# Side-chain swaps in an antibody Fv against ribosomal protein uS17

The target was small ribosomal subunit protein uS17: MREGKRKNMSNKKVLTGIVVDAKCDKTIKVMVSRMIMHKTYKKIVKKRKNYVVHDEHNQYKCGDVVKIQEHIPISATKRWIVI

The starting Fv, with its heavy and light chains each numbered sequentially: VH: QVQLTESGPGLVAPSQSLSITCTVSGFSLSYYDIHWVRQPPGKGLEWLVVIDSGGDTYYNSALKSRLSISKDNSKSQVFLKMNSLQTDDTAMYYCARLDARDYWGQGTTLTVSS VL: DIELTQSPATLSVTPGDSVSLSCRASQSIEDELHWYQQKSHESPRLLIKYAKYLMSGIPSRFSGSGSGTDFTLSINSVETEDFGMYFCQQDRAYPYTFGGGTKLEIK

Here is the predicted structure of the unmutated complex.
């Protein structure tokens, strides 16, 4: 089963995003952007993705900039922690 | 504390080349993109170029033939070069992190004049 | 390239007035529009990210709205510290572009 394979420290992704929702206990939604080549327009364009992120101490609010890191699942939907 | 600092020649003659260094601290260049933006006196901001965390570069197409950017992650430095300077290249030059939060250097002035 | 057109070019107001600054994009940039303030002899400062998200430490009298091509920065009850230049910026696509700016000045 490839799904349970742990990444080592050199392969863990660290992303930077902005908190867009912080209403749930110990859980924030973080929007992260990346630039990709759009083949039709031949331009580098932004793609965004929302991540469900664990915030153990409820310390982040909407508008805050956070770093998030891959983690083994903390819950059914939380595979990222704020660092 | 995140900090960016530009260092450049100040005054340069027309047709010569510009070399500006951005020195960063408080973060790693292997995780963050660095942008260069300039501002002519009394005018607006013009984006020049980015070098991303992986070292890929994307240039303002109007200036691409004259610009190059590189970095040395181990020295925490990003290098901007611009060839064939003209008087209308006179501006304040900034390096910046423009991700989810902005961090700008204080800028360095380039004057292109004989 | 995505062109951003700001209006008005200059806005002269008395402290206490409420104002709105406009930014229009030449094509849809969804919500990838950000607002900066720049005071004389300073680097730009980010006020609002993604059209409407007020950055930490920015006074609540600032707000942003819009999506697609039409965006507005609003300042409720302008204070003396708010005078300066305001720029919109898009990061939907490279090259990043800035609007020409709106100067907010005392009447």
């Amino acid at each position: 089963m490839r799904e349970g394979k742990r990444k080592n420290m050199s392969n863990k992704k660290v992303l930077t995003g902005i908190v867009v929702d912080a209403k749930c206990d110990k859980t924030i939604k973080v929007m992260v952007s990346r630039m990709i080549m759009h083949k039709t327009y031949k331009k580098i364009v932004k793609k965004r993705k929302n991540y469900v992120v664990h915030d153990e101490h409820n310390q982040y609010k909407c508008g805050d900039v956070v770093k998030i890191q891959e983690h083994i699942p903390i819950s059914a939907t939380k595979r990222w922690i704020v660092i | 504390q995140v900090q960016l600092t530009e260092s450049g020649p100040g005054l340069v003659a027309p047709s010569q080349s510009l070399s500006i260094t951005c020195t960063v601290s408080g973060f790693s260049l292997s995780y963050y993109d660095i942008h260069w933006v300039r501002q002519p006196p009394g005018k607006g901001l013009e984006w020049l170029v980015v070098i991303d965390s992986g070292g890929d570069t994307y240039y303002n197409s109007a200036l691409k033939s004259r610009l190059s950017i590189s970095k040395d992650n181990s020295k925490s430095q990003v290098f901007l070069k611009m060839n064939s300077l003209q008087t209308d290249d006179t501006a304040m030059y900034y390096c910046a992190r423009l991700d989810a939060r902005d961090y700008w250097g204080q800028g360095t002035t380039l004057t292109v004049s004989s | 390239d995505i062109e951003l057109t700001q209006s008005p070019a200059t806005l002269s107001v008395t402290p206490g007035d409420s104002v709105s600054l406009s930014c229009r994009a030449s094509q849809s940039i969804e919500d990838e529009l950000h607002w900066y303030q720049q005071k004389s002899h300073e680097s730009p400062r980010l006020l609002i990210k993604y059209a409407k998200y007020l950055m930490s430490g920015i006074p609540s009298r600032f707000s942003g709205s819009g999506s697609g091509t039409d965006f507005t920065l609003s300042i409720n009850s302008v204070e003396t510290e708010d005078f300066g230049m305001y720029f919109c910026q898009q990061d939907r696509a490279y090259p990043y572009t800035f609007g020409g700016g709106t100067k907010l000045e005392i009447k």

All structures and effects on binding described here were predicted by computer, not measured.

Design 1. Light Y96F changed a CDR-L3 tyrosine that only grazed target M35. The variant outperformed the starting design in predicted binding and became the running best. F96 packed against M35, while light S56 gained a backbone hydrogen bond with target G63 and contact with target D64. Dropping the hydroxyl probably suited the ring to its nonpolar methionine neighbour.

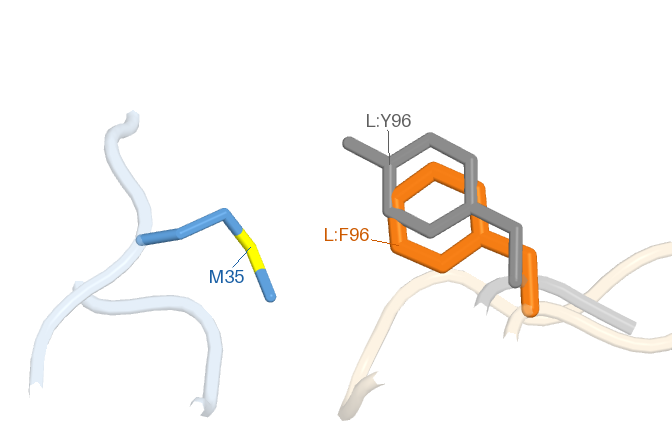
Light Y96F beside target M35, with the old side chain in gray, the new one in orange and the target in blue. Throughout, dashed lines are the polar contacts of just the one model drawn; the text counts only contacts that most of the models share.

Design 2. Light D91T replaced a CDR-L3 aspartate that lay against target K46 and formed a salt bridge with it. Its computed binding was judged worse than the running best's. No reliable pose emerged, so the new contacts were unknown, but neutral threonine presumably could not replace the charge pair.

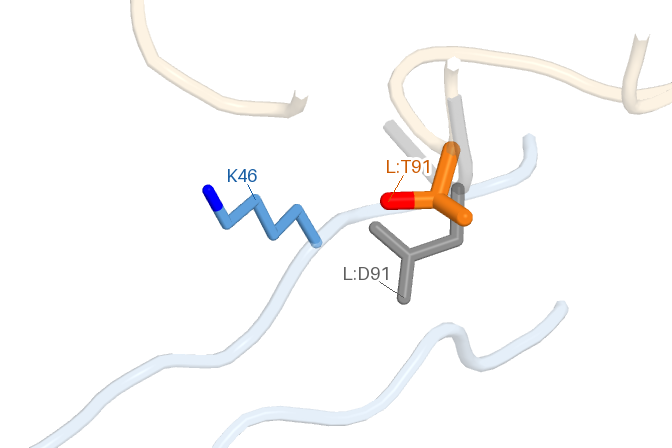
Light D91T with target K46.

Design 3. Light R92G removed a CDR-L3 arginine that hydrogen-bonded to the backbone of target K46 through both main chain and side chain. Once it was introduced, the predicted interaction weakened sharply. The complex could not be modelled with confidence. Glycine gives up the side-chain bond and may also have loosened the loop's backbone pairing with the target strand.

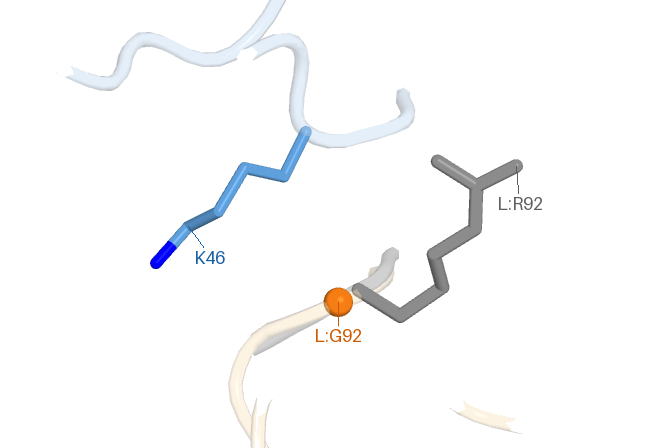
Light R92G with target K46.

Design 4. Light A93S added a hydroxyl to a CDR-L3 alanine resting on target V45. Predicted binding paralleled the running best, so alanine stayed. Serine kept the V45 contact, probably because it is similarly small, although light Y94 lost its backbone hydrogen bond with target I44.

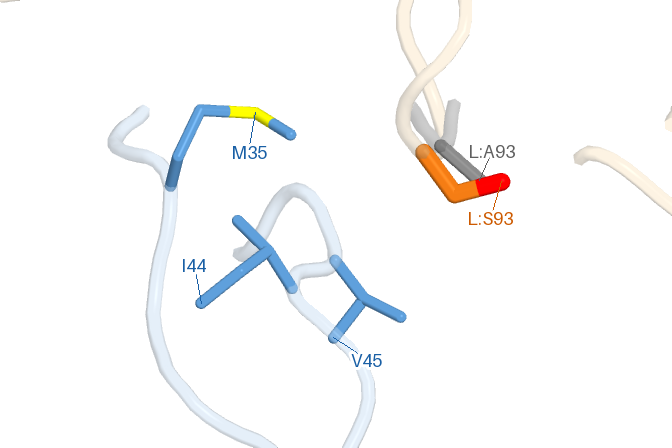
Light A93S with target M35, I44 and V45.

Design 5. Light Y94N replaced a CDR-L3 tyrosine that packed against target M35 and I44 and paired with the I44 backbone. Against the running best, its modelled binding was judged worse. There was no trustworthy pose to inspect, but small, polar asparagine would likely cover those hydrophobic residues poorly.

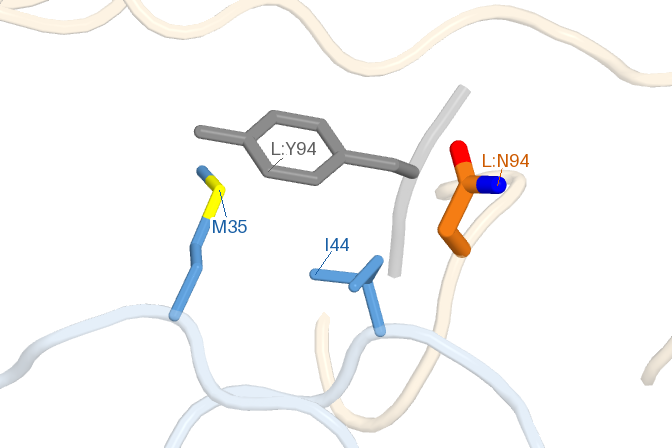
Light Y94N with target M35 and I44.

Design 6. Heavy A100N enlarged a CDR-H3 alanine touching target T16, G17 and V65. With this swap the predicted interaction strengthened, and it joined light F96 in the running best. N100 kept the G17 and V65 contacts but not T16. Light E30 gained a salt bridge with target R48, and light Y53 gained contact with target C62 and a hydrogen bond to the target V20 backbone. Light S56 lost the contacts it had picked up in design 1. The benefit may have come from this wider resettling, since local packing did not explain it.

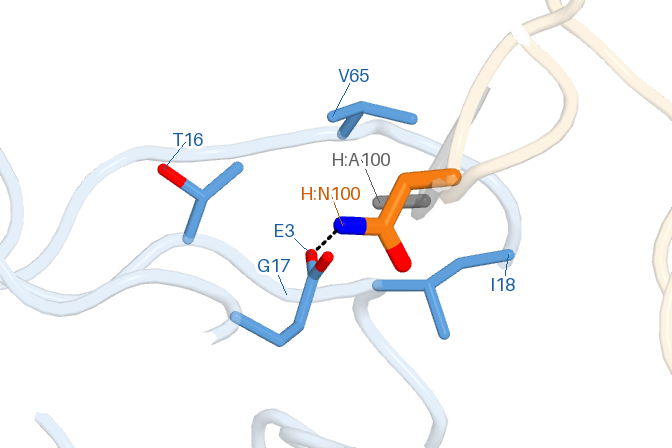
Heavy A100N with target E3, T16, G17, I18 and V65.

Design 7. Light A93S was tried with heavy N100 in place, the alanine still sitting on target V45. The variant matched the running best in predicted binding and was not kept. Serine again touched V45, and its hydroxyl apparently added nothing useful.

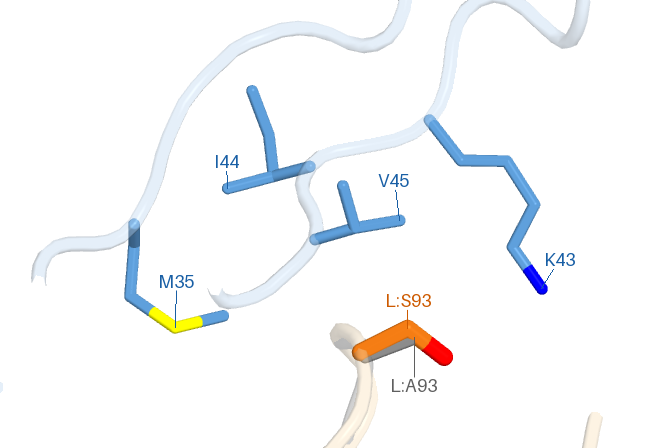
Light A93S with target M35, K43, I44 and V45.

Design 8. Light E32V replaced a CDR-L1 glutamate that lay against target K46 and R48 and formed a salt bridge with R48. Its computed binding was judged far better, and it became the running best. V32 packed against K46 alone. Light Y50 traded a hydrogen bond to K46 for packing against it and lost contact with target I18, while light Y53 lost its bond to the target V20 backbone. Valine probably suited the hydrocarbon stem of the lysine, and with light E30, D31 and D91 available to pair with the basic residues, the glutamate's charge may have been dispensable.

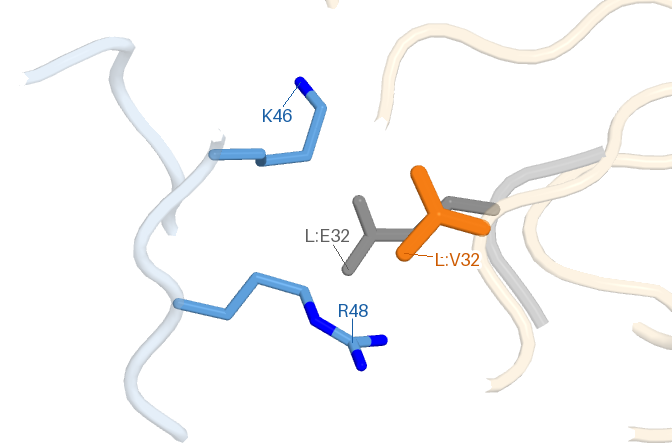
Light E32V with target K46 and R48.

Design 9. Light D91L put a hydrophobic residue in place of the aspartate paired with target K46. Once it was introduced, the modelled interaction weakened greatly. Leucine still touched K46, but the salt bridge was gone. Light Y50 also came off K46, and light E30 lost its bridge to target R48, losses that new contacts elsewhere did not offset. Together with D91T, this suggested that light position 91 needed its negative charge.

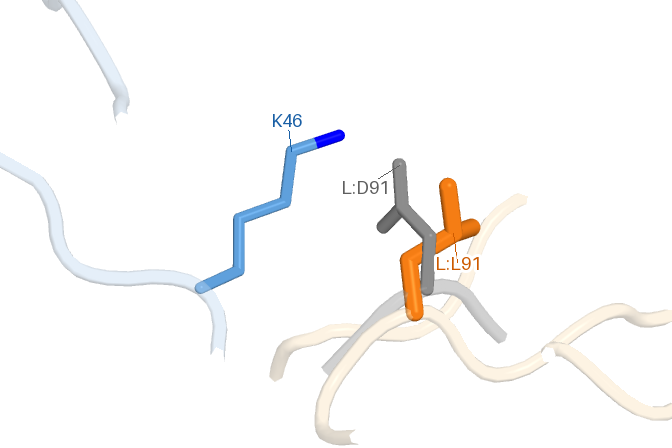
Light D91L with target K46.

Design 10. Light A93S was tried in the light V32 background, where the alanine only brushed target M35, I44 and V45. Predicted binding was on a par with the running best, which stayed unchanged. Serine settled against V45 and heavy N100 reached target T16, but these contacts seemed to be worth little.

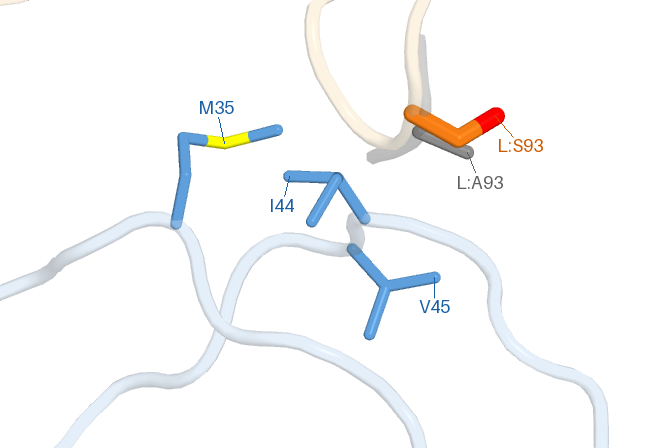
Light A93S with target M35, I44 and V45.

Design 11. Light L54R changed a CDR-L2 leucine in marginal contact with target C62 and G63. Its computed binding was judged equivalent, and leucine was retained. Arginine made the same faint contacts, so the position was probably too peripheral for the charge to matter.

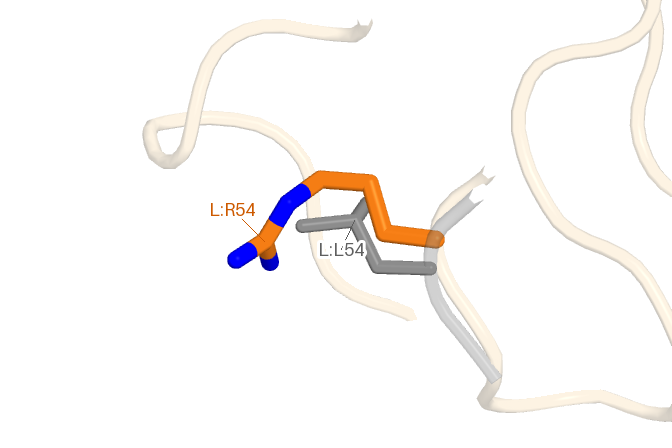
Light L54R, with no target residue near enough to be drawn.

Design 12. Light Y53F took the hydroxyl off a CDR-L2 tyrosine lying on target V20. The predicted interaction persisted essentially unaltered, and the swap was set aside. Phenylalanine also rested on V20, suggesting that the ring supplied the useful contact.

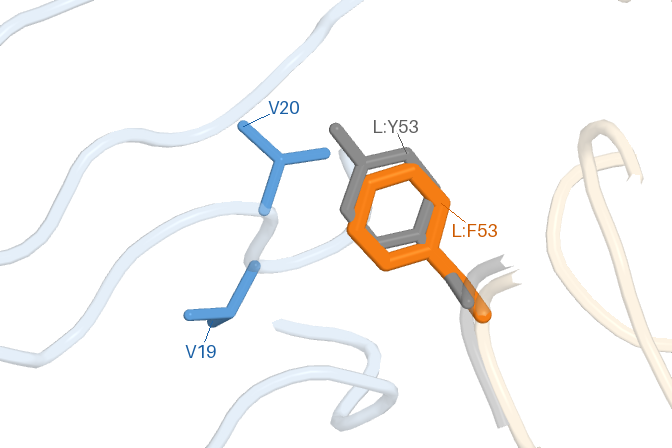
Light Y53F with target V19 and V20.

Design 13. Light Y94P replaced the tyrosine that covered target M35 and I44 and hydrogen-bonded to the I44 backbone. The variant underperformed the running best in predicted binding by a wide margin. Proline still touched I44 but lost M35 and the backbone bond. Light V32 and Y50 came away from target K46, and light E30 lost its bridge to target R48, although heavy N100 and light S56 gained contacts. Proline has no backbone NH to donate and restricts loop shape, which likely disturbed the whole patch.

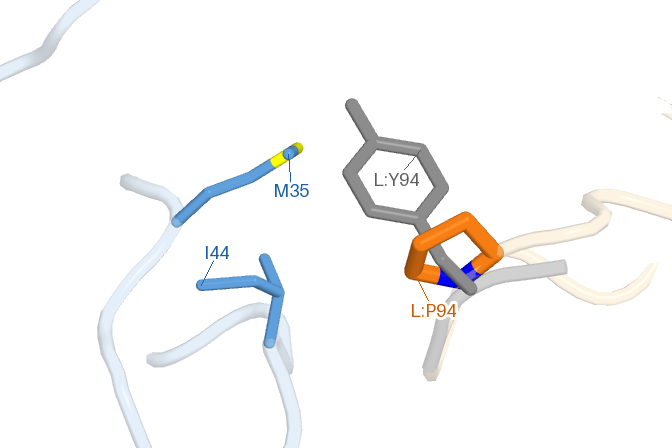
Light Y94P with target M35 and I44.

Design 14. Heavy Y31L changed a CDR-H1 tyrosine that skimmed target R2, E3 and R6. Its modelled binding was judged about equal to the running best's, so tyrosine stayed. Leucine made no consistent target contact, implying that the ring had contributed little.

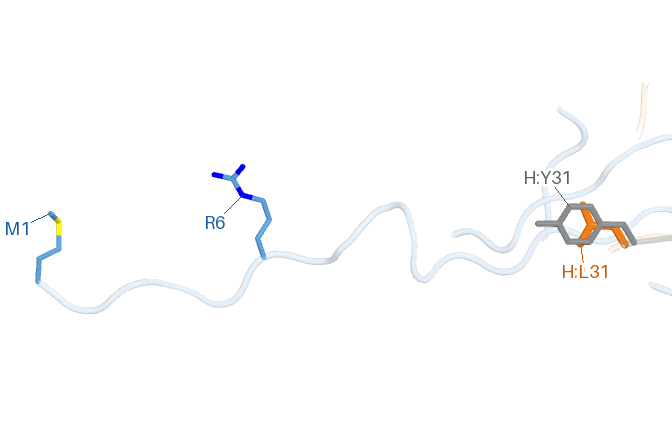
Heavy Y31L with target M1 and R6.

Design 15. Light D31Q neutralised a CDR-L1 aspartate that formed a salt bridge with target R48. With it in place, the predicted interaction held steady, and the swap was not carried forward. Glutamine hardly reached R48, but light V32 now packed against that arginine. Light S56 gained a backbone bond with target G63, and light K49 left target I18. The remaining bridge from light E30 to R48 may have cushioned the loss.

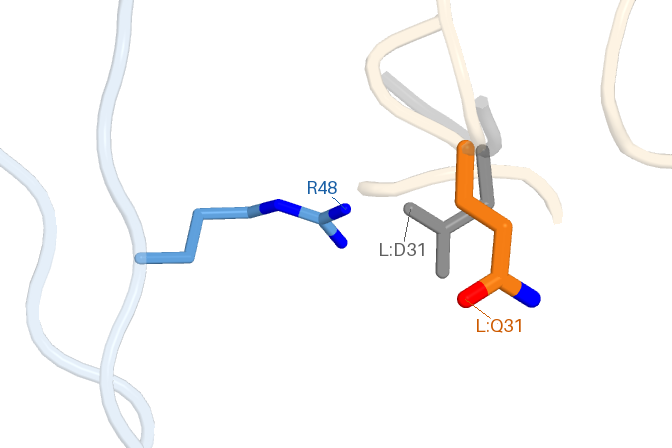
Light D31Q with target R48.

Design 16. Heavy Y31S put a small polar residue in place of the tyrosine glancing off target R2, E3 and R6. Predicted binding paralleled the running best, which was retained. Like leucine, serine found no lasting contact, so this position probably lay outside the working interface.

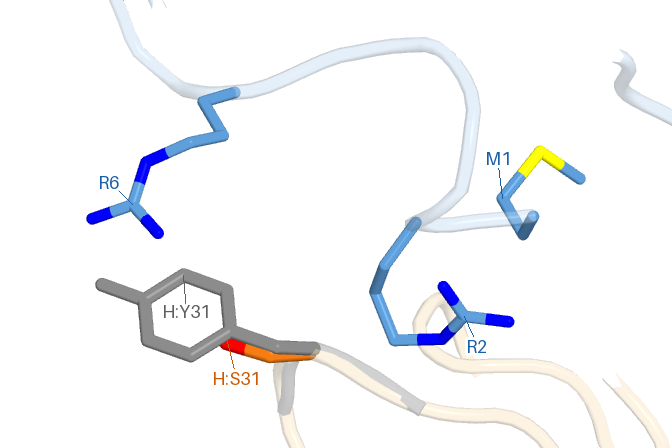
Heavy Y31S with target M1, R2 and R6.

The best overall was design 8, carrying light Y96F + heavy A100N + light E32V. It was predicted to bind far better than the start, with a confidently modelled interface.

Its sequence: VH: QVQLTESGPGLVAPSQSLSITCTVSGFSLSYYDIHWVRQPPGKGLEWLVVIDSGGDTYYNSALKSRLSISKDNSKSQVFLKMNSLQTDDTAMYYCARLDNRDYWGQGTTLTVSS VL: DIELTQSPATLSVTPGDSVSLSCRASQSIEDVLHWYQQKSHESPRLLIKYAKYLMSGIPSRFSGSGSGTDFTLSINSVETEDFGMYFCQQDRAYPFTFGGGTKLEIK

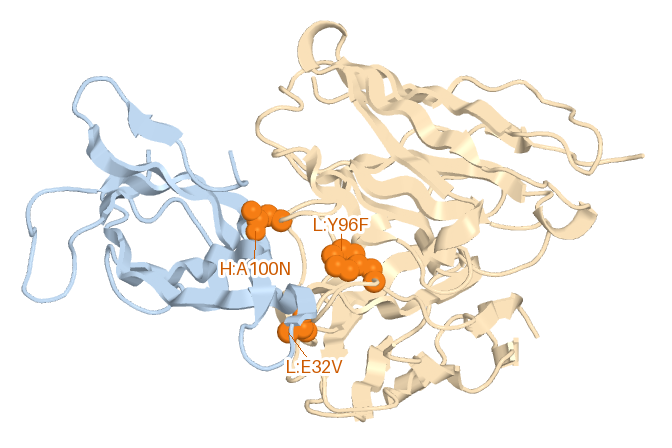
The final complex, with the target in pale blue, the binder in pale orange and the side chains that differ from the start as orange spheres.

For this target, the predictions favored a light chain that held the stretch from target I44 to R48. Target K46 was best served by an acid at light 91 and nonpolar packing from light V32 and Y50. Target R48 paired with light E30 and D31, though D31 could be spared. Light R92 and Y94 supplied backbone pairing, aromatic rings at light 94 and 96 covered the hydrophobic patch at target M35 and I44, and either alanine or serine fitted light 93.

Elsewhere, either tyrosine or phenylalanine at light 53 suited target V20. Asparagine was favored over alanine at heavy 100, where in the final model it touched target G17 and V65 and hydrogen-bonded to target E3. Heavy 31 and light 54 were indifferent to the swaps tried. The predictions argued against removing the charge at light 91, placing glycine at light 92, or trading the light 94 ring for asparagine or proline.